Q: The target is a Toprim domain-containing protein from Candidatus Aenigmatarchaeota archaeon: MDKEMEAFLELKNLVEKMNVEISCVLVEGRKDKEALQKIGYKGKIVYANELRKAKGKIVILTDFDEEGKEIAKRIIRILGERNVDMFFRNEIGKILKSIGRNDIQAISNLCKKYEKFL

The starting binder is a nanobody: QVQLVESGGGLVQPGGSLRLSCAASGFTFSDYTMNWYRQVPGQGLEWVTSITDYGLPVYADSVKGRFTVSRDNPKSTVSLQMNSLKPEDTGVYYCMARNKSAPVPDHWGQGTQVTVSS

Co-folded model of the target and the binder:
Amino acid sequence: MDKEMEAFLELKNLVEKMNVEISCVLVEGRKDKEALQKIGYKGKIVYANELRKAKGKIVILTDFDEEGKEIAKRIIRILGERNVDMFFRNEIGKILKSIGRNDIQAISNLCKKYEKFL
Amino acid sequence: QVQLVESGGGLVQPGGSLRLSCAASGFTFSDYTMNWYRQVPGQGLEWVTSITDYGLPVYADSVKGRFTVSRDNPKSTVSLQMNSLKPEDTGVYYCMARNKSAPVPDHWGQGTQVTVSS
């Protein structure tokens, strides 16, 4: 089993846990939302330009490059640390790093490559 | 045709200030995150700052508190105010536009030289 297949399966399993444990996911753009829906996230998704709609326990899924990390830090300060779950963001980042990626679009690429296993 | 044209670079003494500007044309400016990168001698391309399409500025740790990014959507410009300049800020500064919601290429400017030297 290659590294990308392992990452895909790990992401699927992690997202199923998010479906049970998380109130919403915050993303920057439509492609990020589509990627999450395709890998199996079924909960609420909120765009970063509509932060007031983010309620409950929130996972922030901006990219994992330096810019995306700084955006996430800024949003955590706005929302308050108590309202943000860092576990799932950190685990997704680790999985993407294992295949040399640091962007949410990598999820969509994996879904396309392993479409038959969705 | 897409253009990004940087201006405002020059030679400045340590502790001084410069204001860079980037004029954009040929695309819908308000749909894009605007970015500043720099090429530092002897190093690769370094992310400096971004301002999202919804107006959120973020900064690399090395420039926080010294640099301020802003955008003027009616004028299709992004600006970078650089204060308390240090010799390590020397480099070629590039403006870059990225649409995070559409599958379009990044747009890059030609760069403007900033030299901080006694």

A: Every structure and every change in binding described here is a computed prediction, not a measurement.

Q: The first step is S50N+L56R, in the binder's CDR2. Ser50 hydrogen-bonds to and rests against target Glu67, while Leu56 lies against target Arg74. Suppose both substitutions were present. Would this become a poorer binder?

A: Yes, a much poorer one is predicted, so the starting design remains the template, the best so far on which each step builds. No reliable bound arrangement emerges. Arg56 may repel target Arg74, and Asn50 may fit badly in the space serine fills, but their effects cannot be separated.

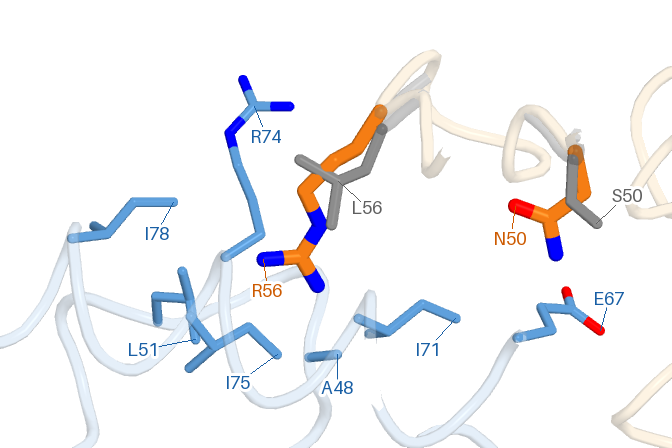
S50N+L56R is overlaid on the template's pose near target Glu67, Ile71 and Arg74, with old side chains gray, new ones orange and target residues blue. These views use one predicted model apiece and draw its polar contacts as dashes; the discussion ignores those that don't recur across predictions.

Q: Binder Asp106, in CDR3, has no lasting contact with the target. Tighter or looser binding after D106Y?

A: Far looser, by prediction, and the template stays. The variant cannot be placed on the target with confidence. The contacts do not explain this, though an indirect effect on the loop is possible.

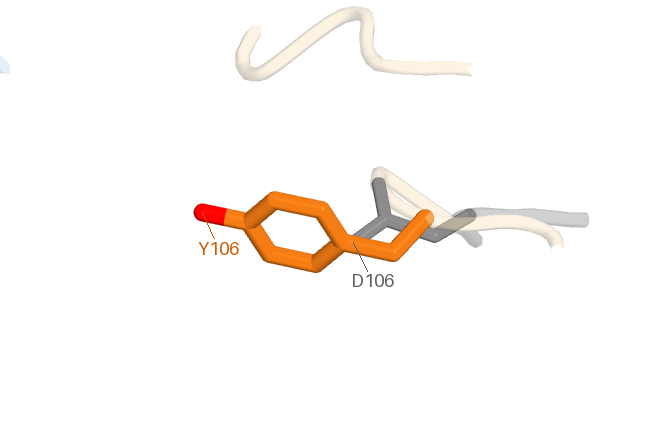
D106Y is shown with no target residue near enough to draw.

Q: Binder Thr33, in CDR1, only grazes target Glu67, and the backbone of Ala102, in CDR3, hydrogen-bonds to target Lys31. Should T33K+A102E be avoided?

A: No, it boosts predicted binding and becomes the template. Lys33 forms salt bridges with target Glu28 and Glu67 and packs against the latter. Glu102 trades the backbone bond for a salt bridge with target Arg30. Elsewhere, binder Lys100 gains a bridge to target Asp32, while binder Asp61 comes near the like charge of target Glu66. Pairing opposite charges probably drives the gain, although this step cannot divide the credit.

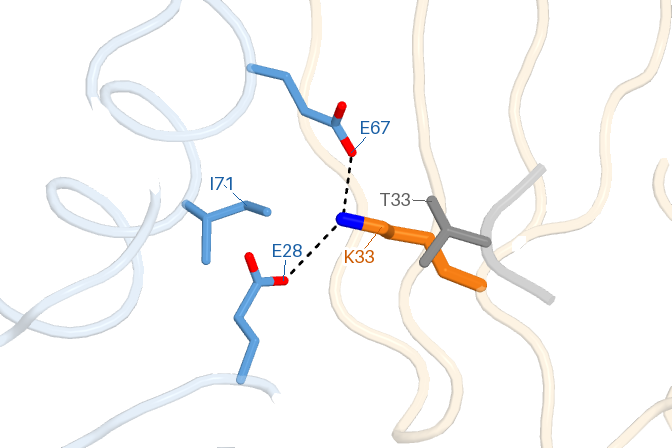
T33K is shown with target Glu28, Glu67 and Ile71.

Q: In the binder's CDR2, Tyr54 sits against target Ala48 and Asn49, and Tyr59 brushes target Glu70. With Y54F+Y59D, would this be a poorer binder?

A: No, it is predicted to be about as good as before, and the template is unchanged. Phe54 keeps the same packing, and Asp59 still only skims Glu70. This suggests that the ring at position 54 can do the job without its hydroxyl.

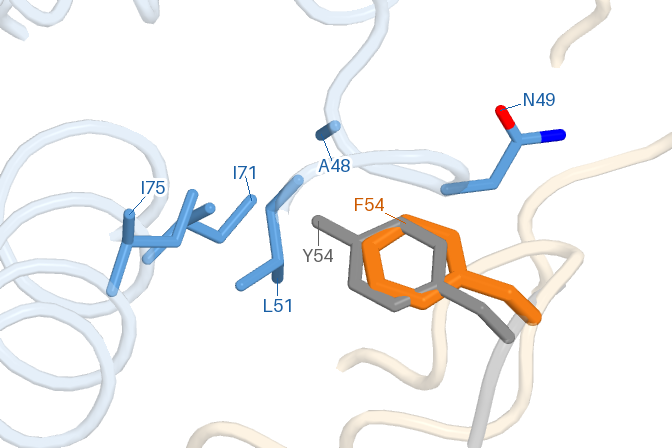
Y54F is shown with target Ala48, Asn49 and Leu51.

Q: Binder Val58, in CDR2, packs against target Glu70 and Ile71, and Ser101, in CDR3, hydrogen-bonds to the backbone of target Arg30. Tighter or looser after V58A+S101N?

A: Neither, really, in the prediction, so neither substitution is kept. Ala58 holds on to Glu70 but loses Ile71. Asn101 keeps the bond to Arg30 and adds packing and a bond from its own backbone. A small loss may offset a small gain, or both changes may matter little.

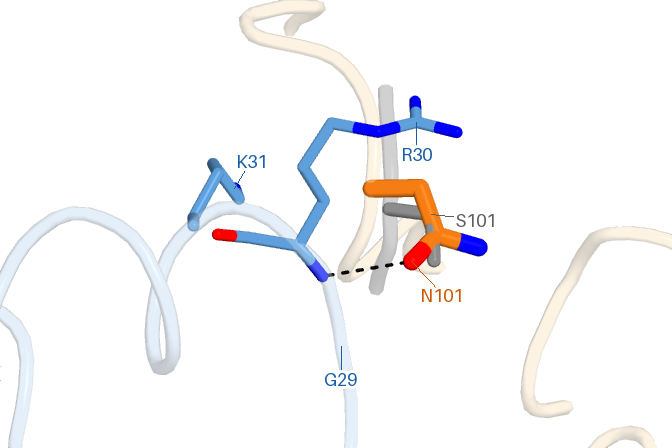
S101N is shown with target Gly29, Arg30 and Lys31.

Q: Back to binder Tyr54, against target Ala48 and Asn49, and binder Tyr59, at the fringe of target Glu70. Should Y54G+Y59I be avoided?

A: Yes, computed binding drops sharply, and the pair is set aside. Gly54 makes no steady contact and Ile59 remains marginal, though binder Glu102 gains a backbone bond to target Lys31. Since phenylalanine is tolerated at 54, losing the ring and loosening the loop with glycine is the likelier cause, but Ile59 may contribute.

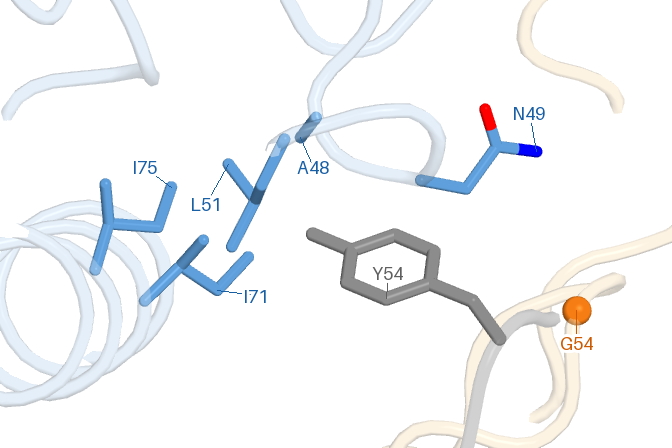
Y54G is shown with target Ala48, Asn49 and Leu51.

Q: Binder Pro103, in CDR3, has no consistent target contact. Suppose P103D were present. Would binding suffer?

A: No, a better binder is predicted, and P103D joins the template. Asp103 makes only glancing contact with target Lys31, too little to explain the gain. A negative charge may suit the neighborhood of target Arg30 and Lys31, or removing proline may let the loop settle more comfortably.

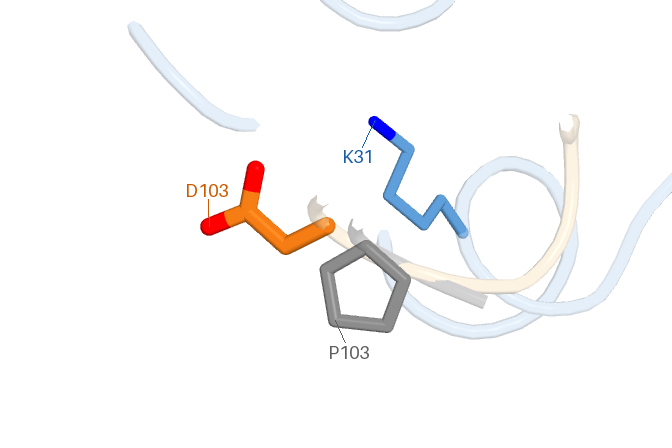
P103D is shown with target Lys31.

Q: Binder Val58 rests on target Glu70 and Ile71. Tighter or looser after V58I?

A: Much looser in the prediction, so valine stays. Ile58 touches the same two residues, and no lost contact accounts for the drop. Perhaps there is no room for an extra carbon against this target helix.

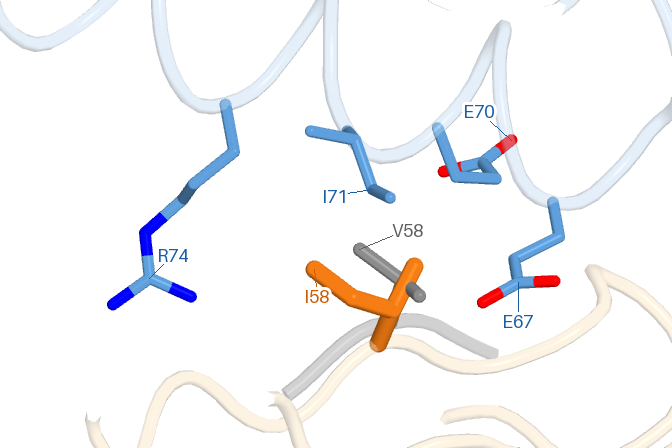
V58I is shown with target Glu67, Glu70, Ile71 and Arg74.

Q: Binder Lys100, in CDR3, now lies against target Glu28 and forms salt bridges with target Asp32 and Asp63. Should K100R be avoided?

A: Not necessarily; it is predicted to be neutral, though the template keeps lysine. Arg100 preserves those contacts and adds packing against target Gly29. Either positive side chain seems able to serve this acidic patch.

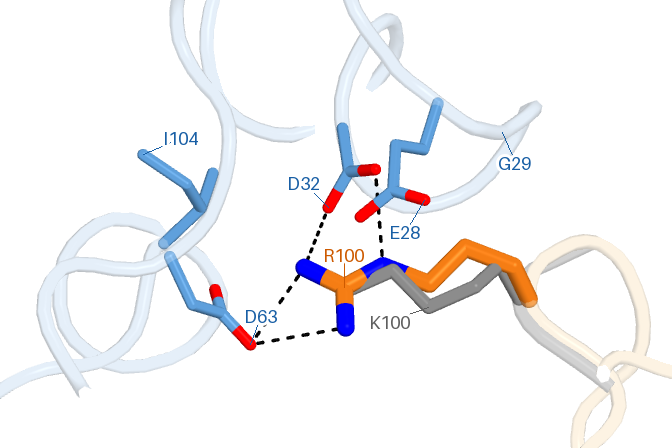
K100R is shown with target Glu28, Gly29, Asp32 and Asp63.

Q: Binder Lys33 pairs with target Glu28 and Glu67 and packs against Glu67. Would K33A make a poorer binder?

A: Yes, a far poorer one by prediction, and it is not adopted. No convincing complex forms. Alanine has neither the charge nor the reach to engage the two glutamates. Because this substitution comes alone, it shows that the modelled interface depends heavily on Lys33.

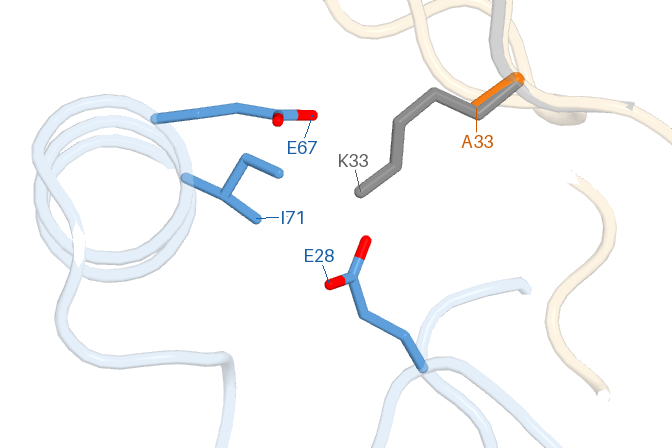
K33A is overlaid on the template's pose near target Glu28, Glu67 and Ile71.

Q: What about leucine in place of binder Val58, which meets target Glu70 and Ile71? Tighter or looser after V58L?

A: Far looser, as computed, and valine again stays. Leu58 touches Ile71 but loses Glu70. Both larger side chains do badly, while alanine is tolerated alongside S101N, so a size limit seems more likely than a need for any one contact.

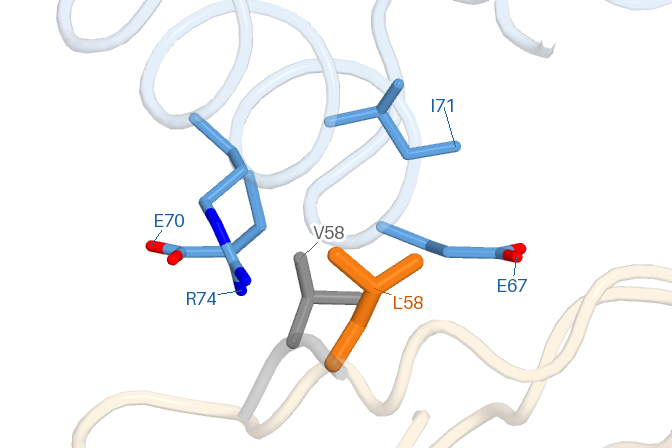
V58L is shown with target Glu67, Glu70, Ile71 and Arg74.

Q: Binder Tyr54 covers target Ala48 and Asn49. Binder Ser101 now nestles against target Arg30, hydrogen-bonding through both side chain and backbone. Should Y54L+S101Y be avoided?

A: Yes, predicted binding falls steeply, and the template stands. The variant's placement is too uncertain to read new contacts. Leucine may be a poor stand-in for a flat ring, or tyrosine may be too bulky where serine and asparagine fit. Either could be responsible.

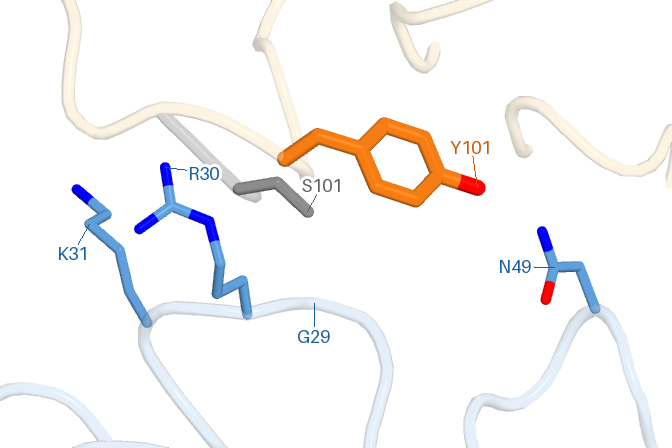
S101Y is overlaid on the template's pose near target Gly29, Arg30, Lys31 and Asn49.

Q: Suppose K33I replaced the binder lysine that bridges target Glu28 and Glu67. Would the binder be poorer?

A: Yes, it is expected to be much poorer, so Lys33 remains. There is no dependable bound pose. Isoleucine offers more hydrophobic bulk than alanine, yet bulk apparently cannot replace a long, positively charged side chain between two acids.

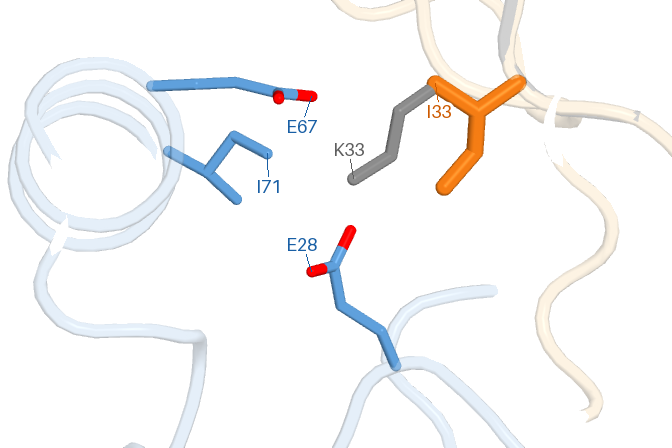
K33I is overlaid on the template's pose near target Glu28, Glu67 and Ile71.

Q: Binder Lys33 has those same salt bridges, and binder Tyr59 scarcely reaches target Glu70. Tighter or looser after K33H+Y59N?

A: Much looser is the prediction, and neither is carried forward. Again no clear pose emerges. Histidine is shorter than lysine and mostly uncharged at neutral pH, so lost salt bridges would fit the other results at 33, although Asn59 is not tested alone.

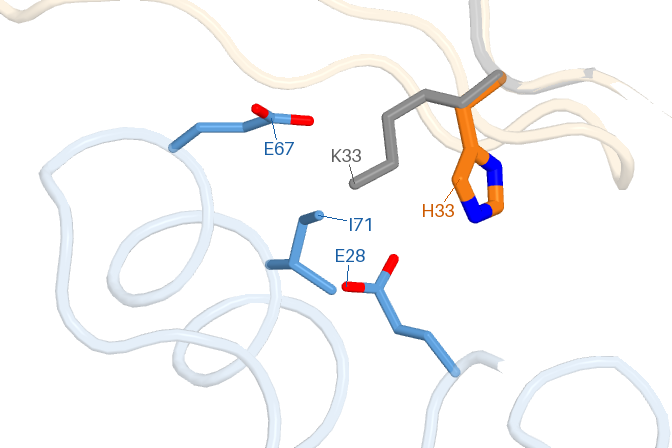
K33H is overlaid on the template's pose near target Glu28, Glu67 and Ile71.

Q: The backbone of binder Pro57, in CDR2, hydrogen-bonds to target Arg74, while binder Asp106 still has no stable target contact. Should P57I+D106Y be avoided?

A: No, it improves predicted binding, and both enter the template. Ile57 keeps the backbone bond, and Tyr106 makes no steady contact. The shifts occur elsewhere: binder Tyr54 gains packing with target Leu51, and binder Lys100 with target Asp32, while binder Glu102 loses its salt bridge to target Arg30. The loops may be seating a little differently. D106Y alone is strongly unfavorable in the starting design, so its effect may depend on Ile57 or on the substitutions kept since then. Neither change can take sole credit.

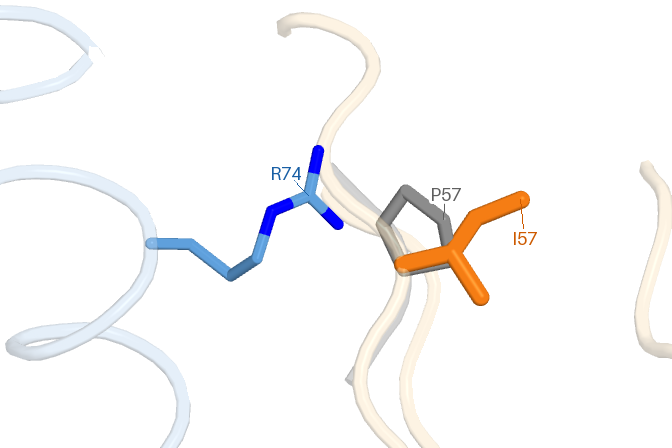
P57I is shown with target Arg74.

Q: Binder Lys33 still bridges target Glu28 and Glu67, and Arg98, in CDR3, lightly touches target Asp63. Suppose K33H+R98N were present. Would this be a poorer binder?

A: Yes, far poorer as modelled, and the template holds. The variant finds no trustworthy position on the target. Two positive charges disappear from beside an acidic surface. Losing Lys33 could well be enough, which leaves the role of Arg98 unresolved.

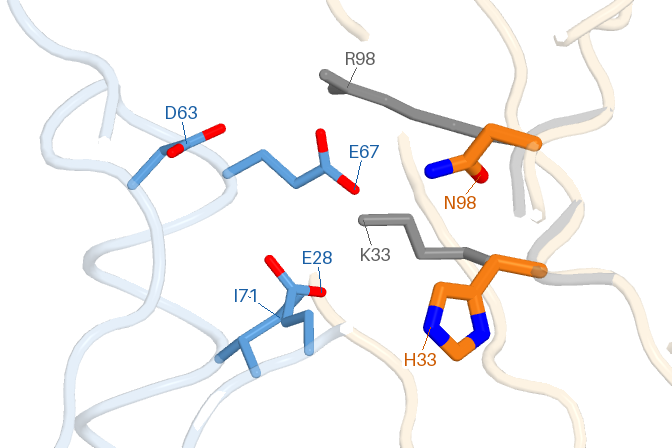
K33H+R98N is overlaid on the template's pose near target Glu28, Asp63 and Glu67.

Q: Binder Lys100 bridges target Asp32 and Asp63, packs against Asp32 and shares a backbone-to-backbone hydrogen bond with target Lys31. Binder Ser101 bonds to the backbone of target Arg30. Tighter or looser after K100Q+S101D?

A: Looser, by prediction, though less drastically than in the previous step, and the pair is not kept. Gln100 merely grazes target Gly29, Lys31, Asp32 and Asp63. Asp101 retains the bond to Arg30 and adds another through its own backbone. The missing salt bridges are the likely cause, consistent with arginine being tolerated at 100, but Asp101 may play a part.

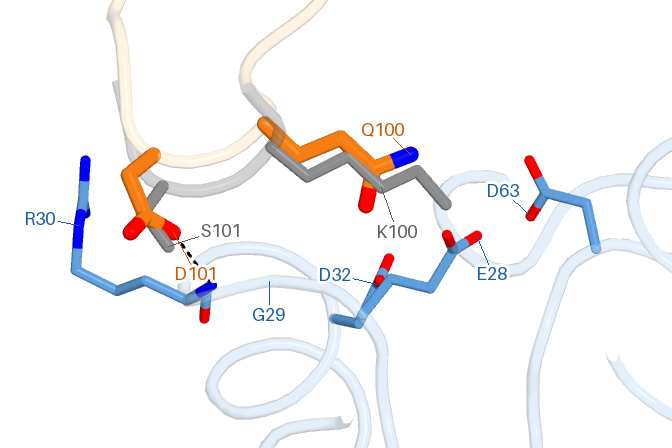
K100Q+S101D is shown with target Gly29, Arg30, Asp32 and Asp63.

Q: Which design comes out best overall?

A: The one carrying T33K+P57I+A102E+P103D+D106Y. It is predicted to bind far better than the starting design, and its interface is modelled with confidence.

Its sequence is: QVQLVESGGGLVQPGGSLRLSCAASGFTFSDYKMNWYRQVPGQGLEWVTSITDYGLIVYADSVKGRFTVSRDNPKSTVSLQMNSLKPEDTGVYYCMARNKSEDVPYHWGQGTQVTVSS

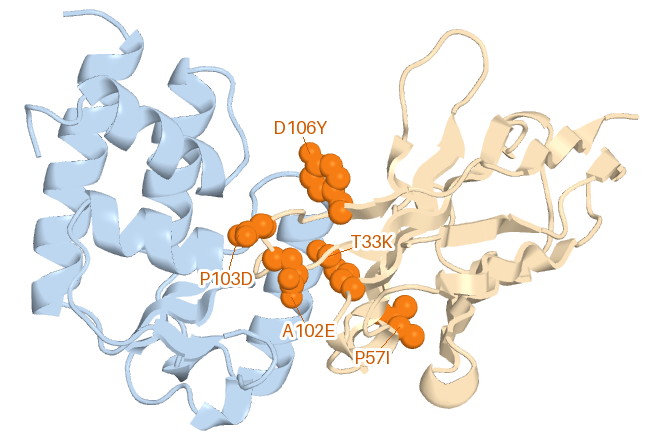
The whole final complex is shown with the target pale blue, the binder pale orange and the side chains that differ from the start as orange spheres.

Q: What does this target want from a binder?

A: The predictions favor long, positive side chains facing its acidic residues. Binder Lys33, between target Glu28 and Glu67, has the strongest support. Binder position 100 accepts lysine or arginine opposite target Asp32 and Asp63. Near target Arg30 and Lys31, the binder does well with a small polar residue at 101 and aspartate at 103. The separate value of binder Glu102, Ile57 and Tyr106 is uncertain.

For packing, the predictions favor an aromatic ring at binder position 54, against target Ala48, Asn49 and Leu51, and nothing larger than valine at 58, against target Glu70 and Ile71. Binder Ser50, Leu56 and the backbone at 57 line the target helix running from Glu66 to Ile78. So do framework Trp47 and Lys64, whose importance is untested.

The predictions argue against removing the binder's positive charge at 33 or enlarging 58. On the weaker evidence of paired substitutions, they also discourage neutralizing 100, losing the ring at 54, placing a bulky residue at 101, and combining asparagine at 50 with an arginine at 56, beside target Arg74.